# Editing a helical minibinder against the resolvase RecU

The target was the Holliday junction resolvase RecU from Clostridia: MLSVYANRGCALEDLVEAVFEANPNSKVFRQNNRWVPLRSGKGGAFPSRGAPVDFVGCIEGVPVAIECKETSSPRLPLTESRFPEKEKVALVEFERAGGRSFIVAAFWRENALAVFKLETFLRALEHKKSVKYDDADAVISLDFALELPVRIAALTRKRRGRREKTKKRC

The starting design was a minibinder of 66 residues: DSIELIRKQLPELEKRLKRLESRGDDSEGHKPVKKILKRIIKRAEKKLEELEEEEEEEEEEEEEEQ

A model of the two together, with the target as the first chain:
């Protein structure tokens, strides 16, 4: 029997797509069909075949990859079934190619979207069995989900290490 | 600024909501996203009204400077 909350997984991806589509300074492609074209350029969209990433695109001139997770519990479990190795490898490789990778987690009971930078999330995987929404780098009320693209763009400017010139818009 | 961004965002969310509503197969699978989108639209409309009121107040203050 499916849980009462089993259908909400599509809801988060639908929501993320809607709010990015509404922002004129962002463009993302939903990867359910796996037909993001391979590009010769570097720093563009992540070409994915067999590596599940929910969205790839660009926000305020920054290449981004976004993985969506959700929970109806106060904590998001950090199990292998929820975060398979292939997924983690894809997100890491996207960053090594010059992009930025994020996990966007919906905590439905708290009415919250939690945004984790990849480095924050990988550290949690090493040290914890679960996360709460306030473990994230940014927390957004679902009522203000329109802020999601701008909040992610702001996090690209706070990346650890010395990357230059994400201040200008596209 | 914020007014112009919200003015661009609202029509796109409303279009998305209308597409979801017009499918007619309002099974339990789409109900959560429709509800969430309606709340987001409502809050954005409220924010837009607040910002437009602030802009009107600023214009009145500028007219009084002679």
């Amino acid at each position: 029997m499916l849980s009462v909350y089993a259908n909400r997984g599509c809801a988060l991806e639908d929501l993320v797509e809607a709010v990015f589509e509404a922002n004129p300074n962002s463009k993302v492609f939903r990867q359910n069909n796996r037909w993001v074209p391979l590009r010769s350029g570097k720093g563009g969209a992540f070409p994915s075949r067999g590596a599940p990433v929910d969205f790839v695109g660009c926000i305020e001139g920054v290449p981004v990859a976004i993985e969506c997770k959700e929970t109806s519990s106060p904590r998001l479990p950090l199990t292998e079934s929820r975060f398979p190795e292939k997924e983690k490898v894809a997100l890491v490789e996207f960053e090594r190619a010059g992009g930025r990778s994020f996990i966007v987690a919906a905590f439905w009971r708290e009415n919250a979207l939690a945004v984790f930078k990849l480095e924050t999330f990988l550290r949690a995987l090493e040290h914890k069995k679960s996360v709460k929404y306030d473990d994230a780098d940014a927390v957004i009320s679902l009522d203000f989900a329109l802020e999601l693209p701008v909040r992610i763009a702001a996090l690209t400017r706070k990346r650890r290490g010395r990357r230059e010139k994400t201040k200008k818009r596209c | 600024d914020s007014i112009e961004l919200i003015r661009k965002q609202l029509p796109e969310l409303e279009k998305r909501l209308k597409r979801l509503e017009s499918r007619g197969d309002d099974s339990e699978g789409h109900k959560p996203v429709k509800k969430i989108l309606k709340r987001i639209i409502k809050r954005a409309e409220k924010k837009l009204e607040e910002l437009e009121e602030e802009e009107e107040e600023e214009e009145e203050e500028e007219e009084e400077e002679q």

The site combined an acidic helical face (target D14, E17 and E21) with nonpolar surface at target L15, A18, A22, W108 and L146, bordered by a loop carrying D143. The binder laid two helices across it. All complexes were modelled, so structures and binding outcomes alike are predictions and not measurements. Each candidate was compared with the template, the best design up to that point.

## R16M/I40A

Binder R16, on helix 1, lay against target E17 and A18 and formed a salt bridge with E17. Binder I40, on helix 2, rested on target A145 and L146. With methionine and alanine in their places, predicted affinity decreased sharply, and no reliable pose emerged. Losing an ion pair and nonpolar bulk together may have loosened both helices.

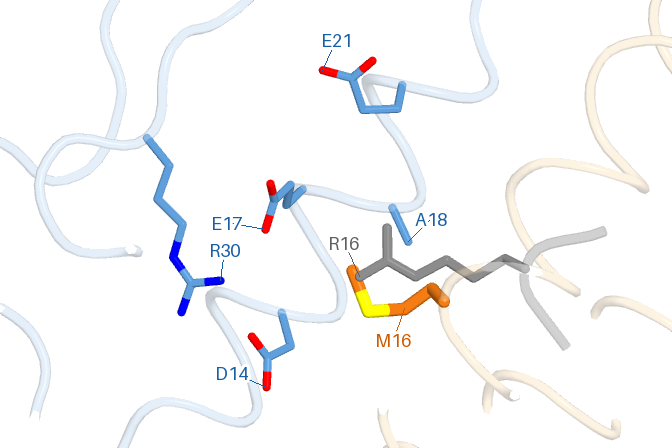
R16M near target E17, A18 and E21, with the old side chain in gray, the new one in orange and target residues in blue. Here and below, any dashes link polar atoms that lie close in one sampled model; the text follows the consensus of the predictions, so the two can differ.

## L13Y/H30N/L37M

Binder L13 sat against target A18, A22 and L146. On helix 2, H30 grazed target D14, and L37 grazed target L15 and A18. The calculation disfavored the candidate. Y13 kept A18 and L146 but lost A22, while N30 and M37 remained marginal. The ring may have fitted less well than leucine, although it was not tested alone.

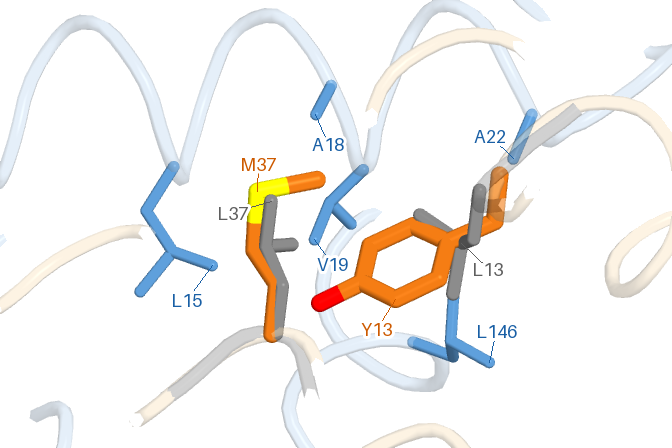
L13Y and L37M with target L15, A18, A22 and L146.

## Q9R/G29N/I36V

Binder Q9 contacted target A22 and L146, G29 brushed target N7, and I36 leaned on target L15 and W108. Predicted affinity fell steeply. The binder could not be placed with confidence, so the cause was uncertain; a charge beside nonpolar surface and a shorter side chain at 36 were both plausible liabilities.

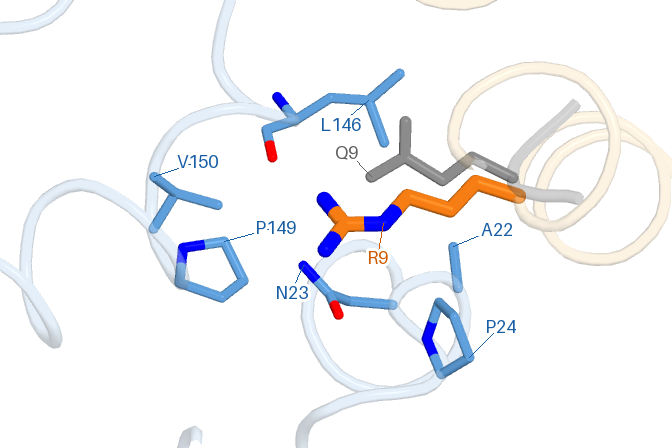
Q9R, laid onto the earlier design's pose, near target A22, P24 and L146.

## R43K/E45K

On binder helix 2, R43 formed a salt bridge with target D143, while E45 had no lasting contact. Predicted affinity increased with the two lysines, and this candidate became the template. K43 lay against target D143 and F144 without the bridge, K45 stayed clear of the target, and binder R39 lost its hydrogen bond to target N111. Either the new packing or the removal of negative charge from an acidic binder facing an acidic site could have helped.

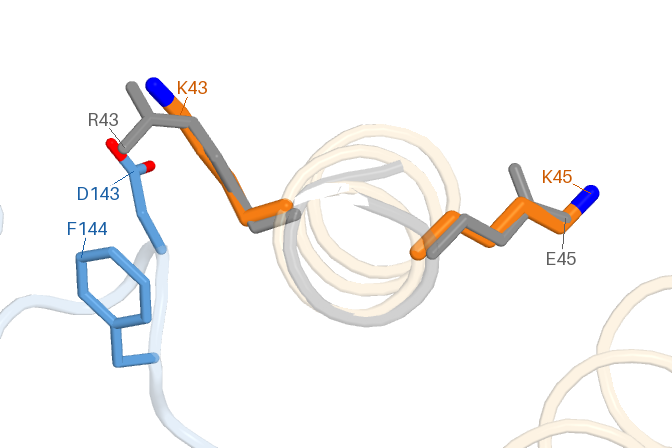
R43K and E45K with target D143 and F144.

## L5T/R19K/I40Q

Binder L5 touched target P24, R19 paired with target E21, and I40 covered target D143, A145 and L146. The calculation strongly disfavored this combination and gave no dependable pose. Two nonpolar contact residues had become polar at once, but the loss could not be assigned to any single edit.

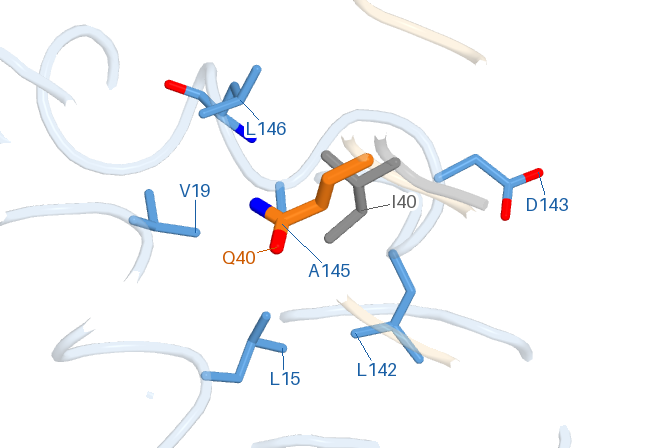
I40Q, overlaid on the earlier design's pose, near target D143, A145 and L146.

## R16Q/R19N/V33M

In the template, binder R16 formed salt bridges with target E17 and E21, R19 also paired with E21, and V33 met target A11 and D14. A large decrease in predicted affinity followed. Q16 touched target A18 and hydrogen-bonded to its backbone, N19 disengaged, and M33 lay on target D14 and L15. The backbone bond probably could not make up for the lost contacts with the glutamates, and methionine's bulk may have added to the cost.

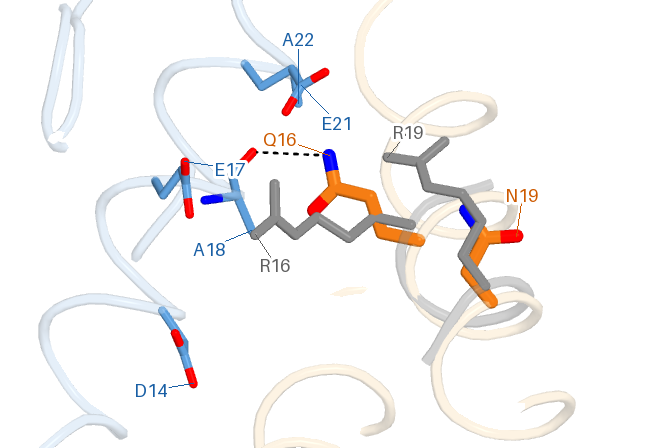
R16Q and R19N beside target E17, A18 and E21.

## E12D/R16A/R19K

These edits all fell on binder helix 1, where E12 rested on target A22, R16 bridged to target E17 and E21, and R19 shared E21. The candidate was heavily disfavored, with no trustworthy pose. Alanine offers the glutamates no polar partner, a likely contributor, though the other edits may also have mattered.

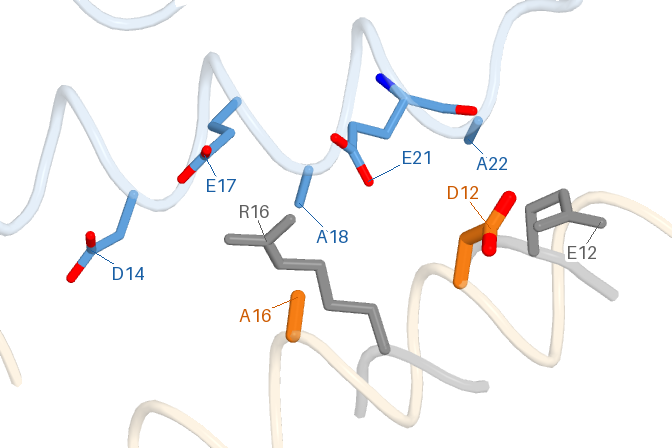
R16A and E12D near target E17, E21 and A22.

## R19S/K43T

Small hydroxyl side chains replaced binder R19, the partner of target E21, and K43, which lay on target D143 and F144. Predicted affinity was essentially unchanged, and the template was kept. S19 lost the salt bridge, T43 retained both neighbors, and binder R39 regained its hydrogen bond to target N111. The bridge from position 19 appeared dispensable, unless the restored bond masked its loss.

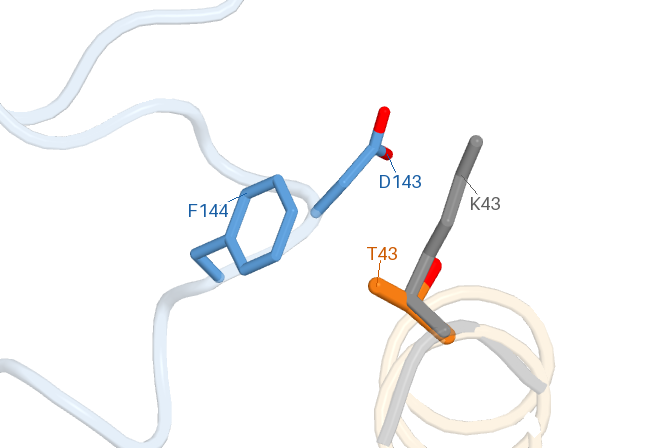
K43T against target D143 and F144.

## E12T/R16H/I40Q

Binder E12 touched target A22, R16 paired with target E17 and E21, and I40 sat on target D143, A145 and L146. The calculation favored the candidate, which became the template.

The pose shifted. T12 contacted target E21 and A22, and H16 lay on target E17 and A18 while hydrogen-bonding to E21. Q40 bonded to the backbone of target D143 and still touched L146. Elsewhere, binder K15 and R19 gained salt bridges to target E21 and E17 respectively, and L20 reached target D14, while binder Q9, L13 and V33 gave up some packing. Removing a carboxylate near E21 and adding hydrogen bonds plausibly suited this surface. I40Q had also appeared in a strongly disfavored candidate, so its value may have depended on the accompanying edits.

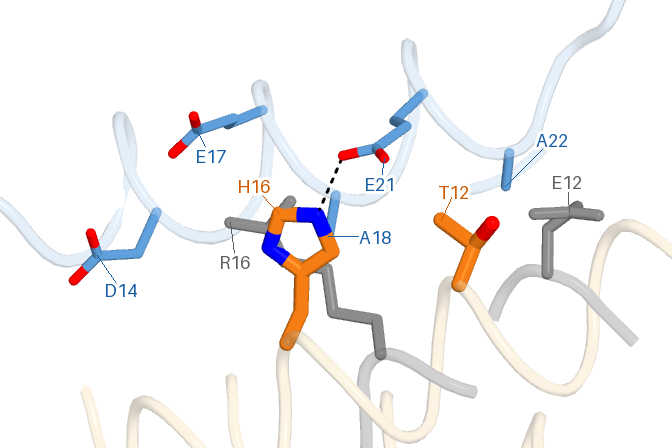
R16H and E12T with target E17, A18, E21 and A22.

## L20E/E28D/V33L

Binder L20 now lay on target D14, E28 bonded to target S72 and paired with R109, and V33 nestled among target A11, L15 and W108. Predicted affinity dropped greatly, and no pose was convincing. Glutamate at 20 would probably repel D14; the shorter aspartate and larger leucine might also have fitted poorly.

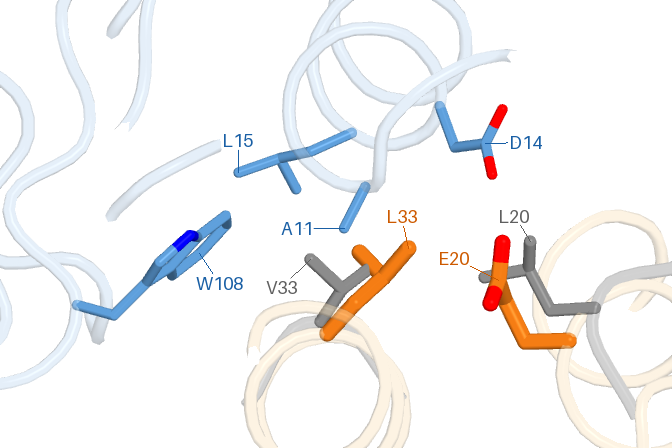
V33L and L20E near target A11, D14, L15 and W108.

## K15R/S27G/G29H

Binder K15 paired with target E21. Loop residue S27 skimmed target A11, and G29 lightly touched target A11, E70 and W108. Predicted affinity decreased. R15 preserved the salt bridge, G27 made no stable contact, and H29 bonded to target S72 and rested on W108, which binder P32 no longer covered. The contacts, several of them gains, did not clearly explain the decrease.

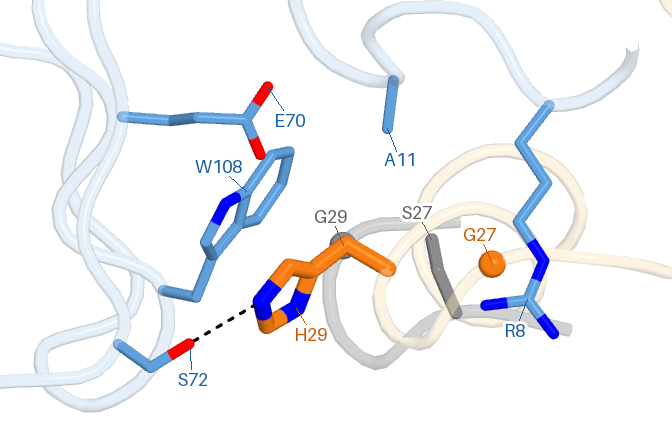
G29H and S27G with target A11, E70, S72 and W108.

## G24W/D25E/S27D

In the binder's connecting loop, G24 had no regular partner, D25 sat near the like charge of target D14, and S27 grazed target A11. The calculation showed no clear preference, and the edits were not kept. W24 reached target C10, E25 avoided D14, and D27 brushed target R8. Binder R19 and R23 lost their salt bridges to target E17 and D14, perhaps cancelling the gains.

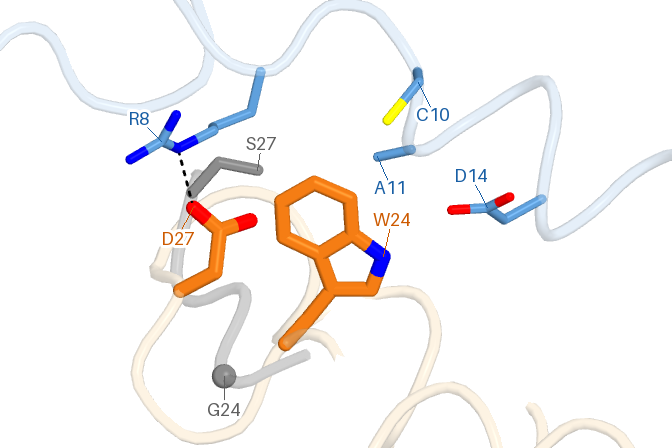
G24W and S27D near target R8, C10 and A11.

## L13H/L20Y/V33A

Binder L13 only just reached target A22 and L146, L20 contacted target D14, and V33 met target A11, L15 and W108. This candidate was strongly disfavored and its placement was uncertain. Alanine may have left the nonpolar patch underfilled, but the two new rings on helix 1 could equally have interfered.

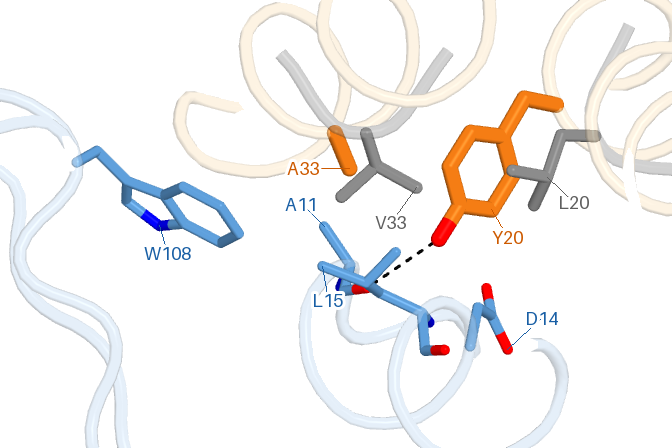
V33A and L20Y with target A11, D14, L15 and W108.

## H16K/E28K/I36H

Binder H16 hydrogen-bonded to target E21, E28 engaged target S72 and R109, and I36 touched target L142. Predicted affinity decreased markedly, leaving no credible pose to inspect. Charge reversal beside R109 and a polar ring against L142 were possible causes, and the lysine at 16 could not be judged separately.

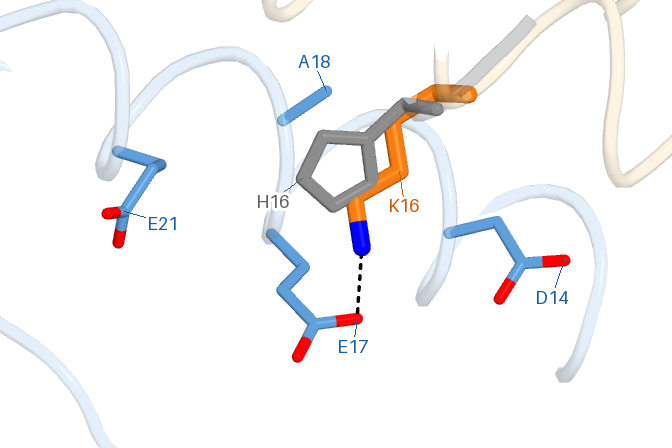
H16K beside target E17, A18 and E21.

## P32Q/R39L/E59P

Binder P32 rested on target W108, R39 formed a salt bridge with target D143, and E59 in the tail had no persistent contact. Predicted affinity increased, and all three edits entered the template. Q32 stayed on W108 and added a hydrogen bond to its backbone, L39 lay against D143, and P59 remained off the interface. Binder R19 lost its bridge to target E17. Glutamine can donate a hydrogen bond and suits a helix, making it a plausible but unisolated source of the gain.

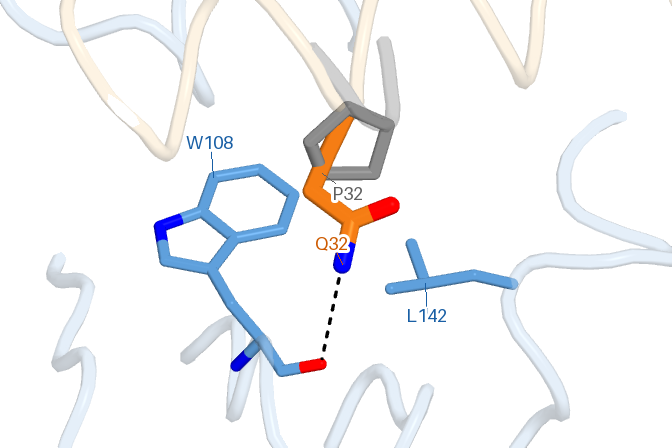
P32Q with target W108 and L142.

## R23Y/I36M/Q40I

Binder R23 paired with target D14, I36 contacted target L15 and L142, and Q40 bonded to the backbone of target D143. The calculation disfavored these edits by a wide margin. Y23 moved onto target W35, M36 kept only L142, and I40 touched target L146 but could not form the backbone bond. Binder K43 lost its own bond to that backbone too. Giving up polar contacts on both helices probably outweighed the salt bridges that binder R19 gained.

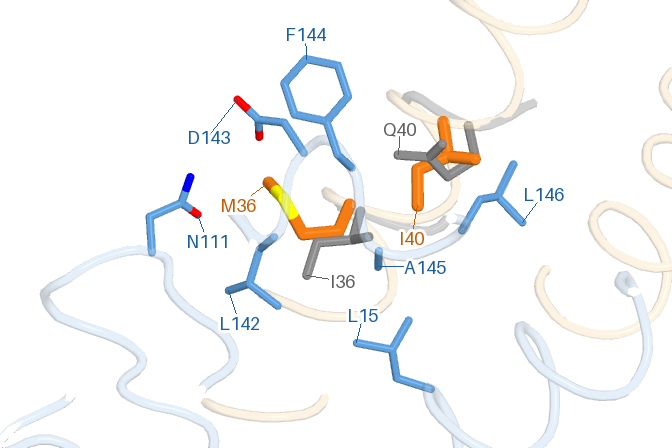
Q40I and I36M near target L15, L142, D143 and L146.

## Q9N/R23F/Q40W

Binder Q9 and Q40 bonded to the backbones of target A22 and D143 respectively, and R23 paired with target D14. Predicted affinity fell substantially. N9 and W40 preserved the backbone bonds, and W40 spread across target L15, V19, A145 and L146. However, F23 traded the salt bridge for contact with target R8, and binder T12 and L13 lost packing. The missing bridge, or tryptophan crowding helix 1, may have been responsible.

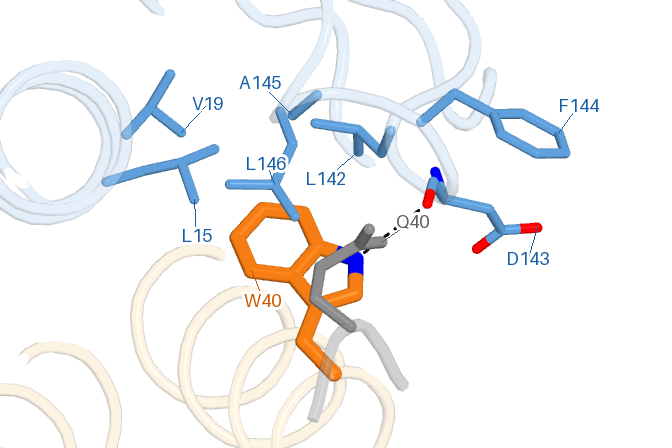
Q40W among target L15, V19, D143, A145 and L146.

## R19A/R23N/K43Y

Binder R19 brushed target E17, R23 bridged to target D14, and K43 bonded to the backbone of target D143. The candidate was disfavored. Neither A19 nor N23 held the target, and Y43 merely grazed target D143 and F144. Removing three positive charges opposite an acidic surface was a likely cause.

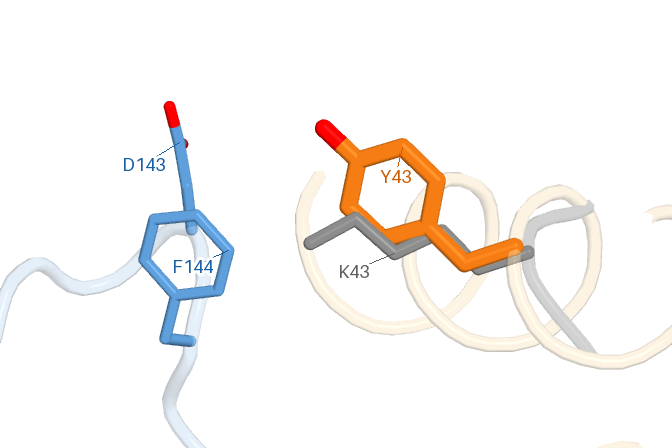
K43Y beside target D143 and F144.

## The final design

The best design carried E12T/R16H/P32Q/R39L/I40Q/R43K/E45K/E59P: DSIELIRKQLPTLEKHLKRLESRGDDSEGHKQVKKILKLQIKKAKKKLEELEEEEEEEPEEEEEEQ

Its predicted affinity was far greater than that of the starting design, and its interface was modelled with confidence.

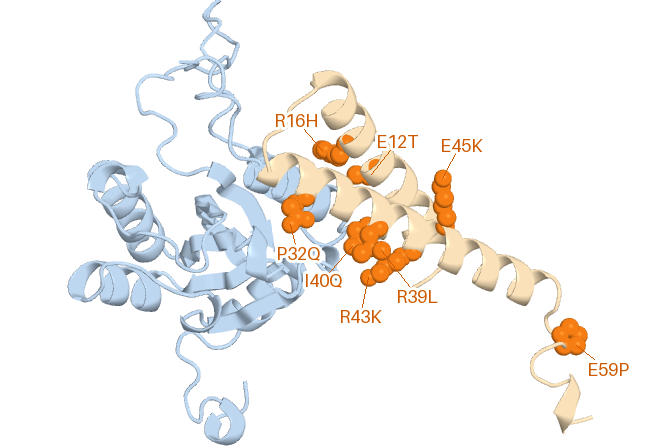
The final complex, with the target in pale blue, the binder in pale orange and side chains that differ from the start as orange spheres.

## What this target wants from a binder

Along helix 1, the predictions favored cationic or hydrogen-bonding partners for the acidic face: binder K15 and H16 at target E21, and binder R23 at target D14, supported by neutral T12 and L20. Binder L5 and L13 covered target P24 and L146, and Q9 bonded to the backbone of target A22.

On helix 2, they favored compact branched side chains, V33 and I36, against target A11, L15, W108 and L142. Hydrogen-bond donors flanked these and reached the target backbone, with binder Q32 at W108 and binder Q40 and K43 at D143. Salt bridges from binder positions 19, 39 and 43 appeared optional.

The calculation disfavored candidates that put an acid at binder position 20, replaced R23 with a neutral residue, altered V33 or I36, or placed a ring at 13. Because every candidate combined edits, these preferences are inferences about individual positions and are best supported in the combinations tried.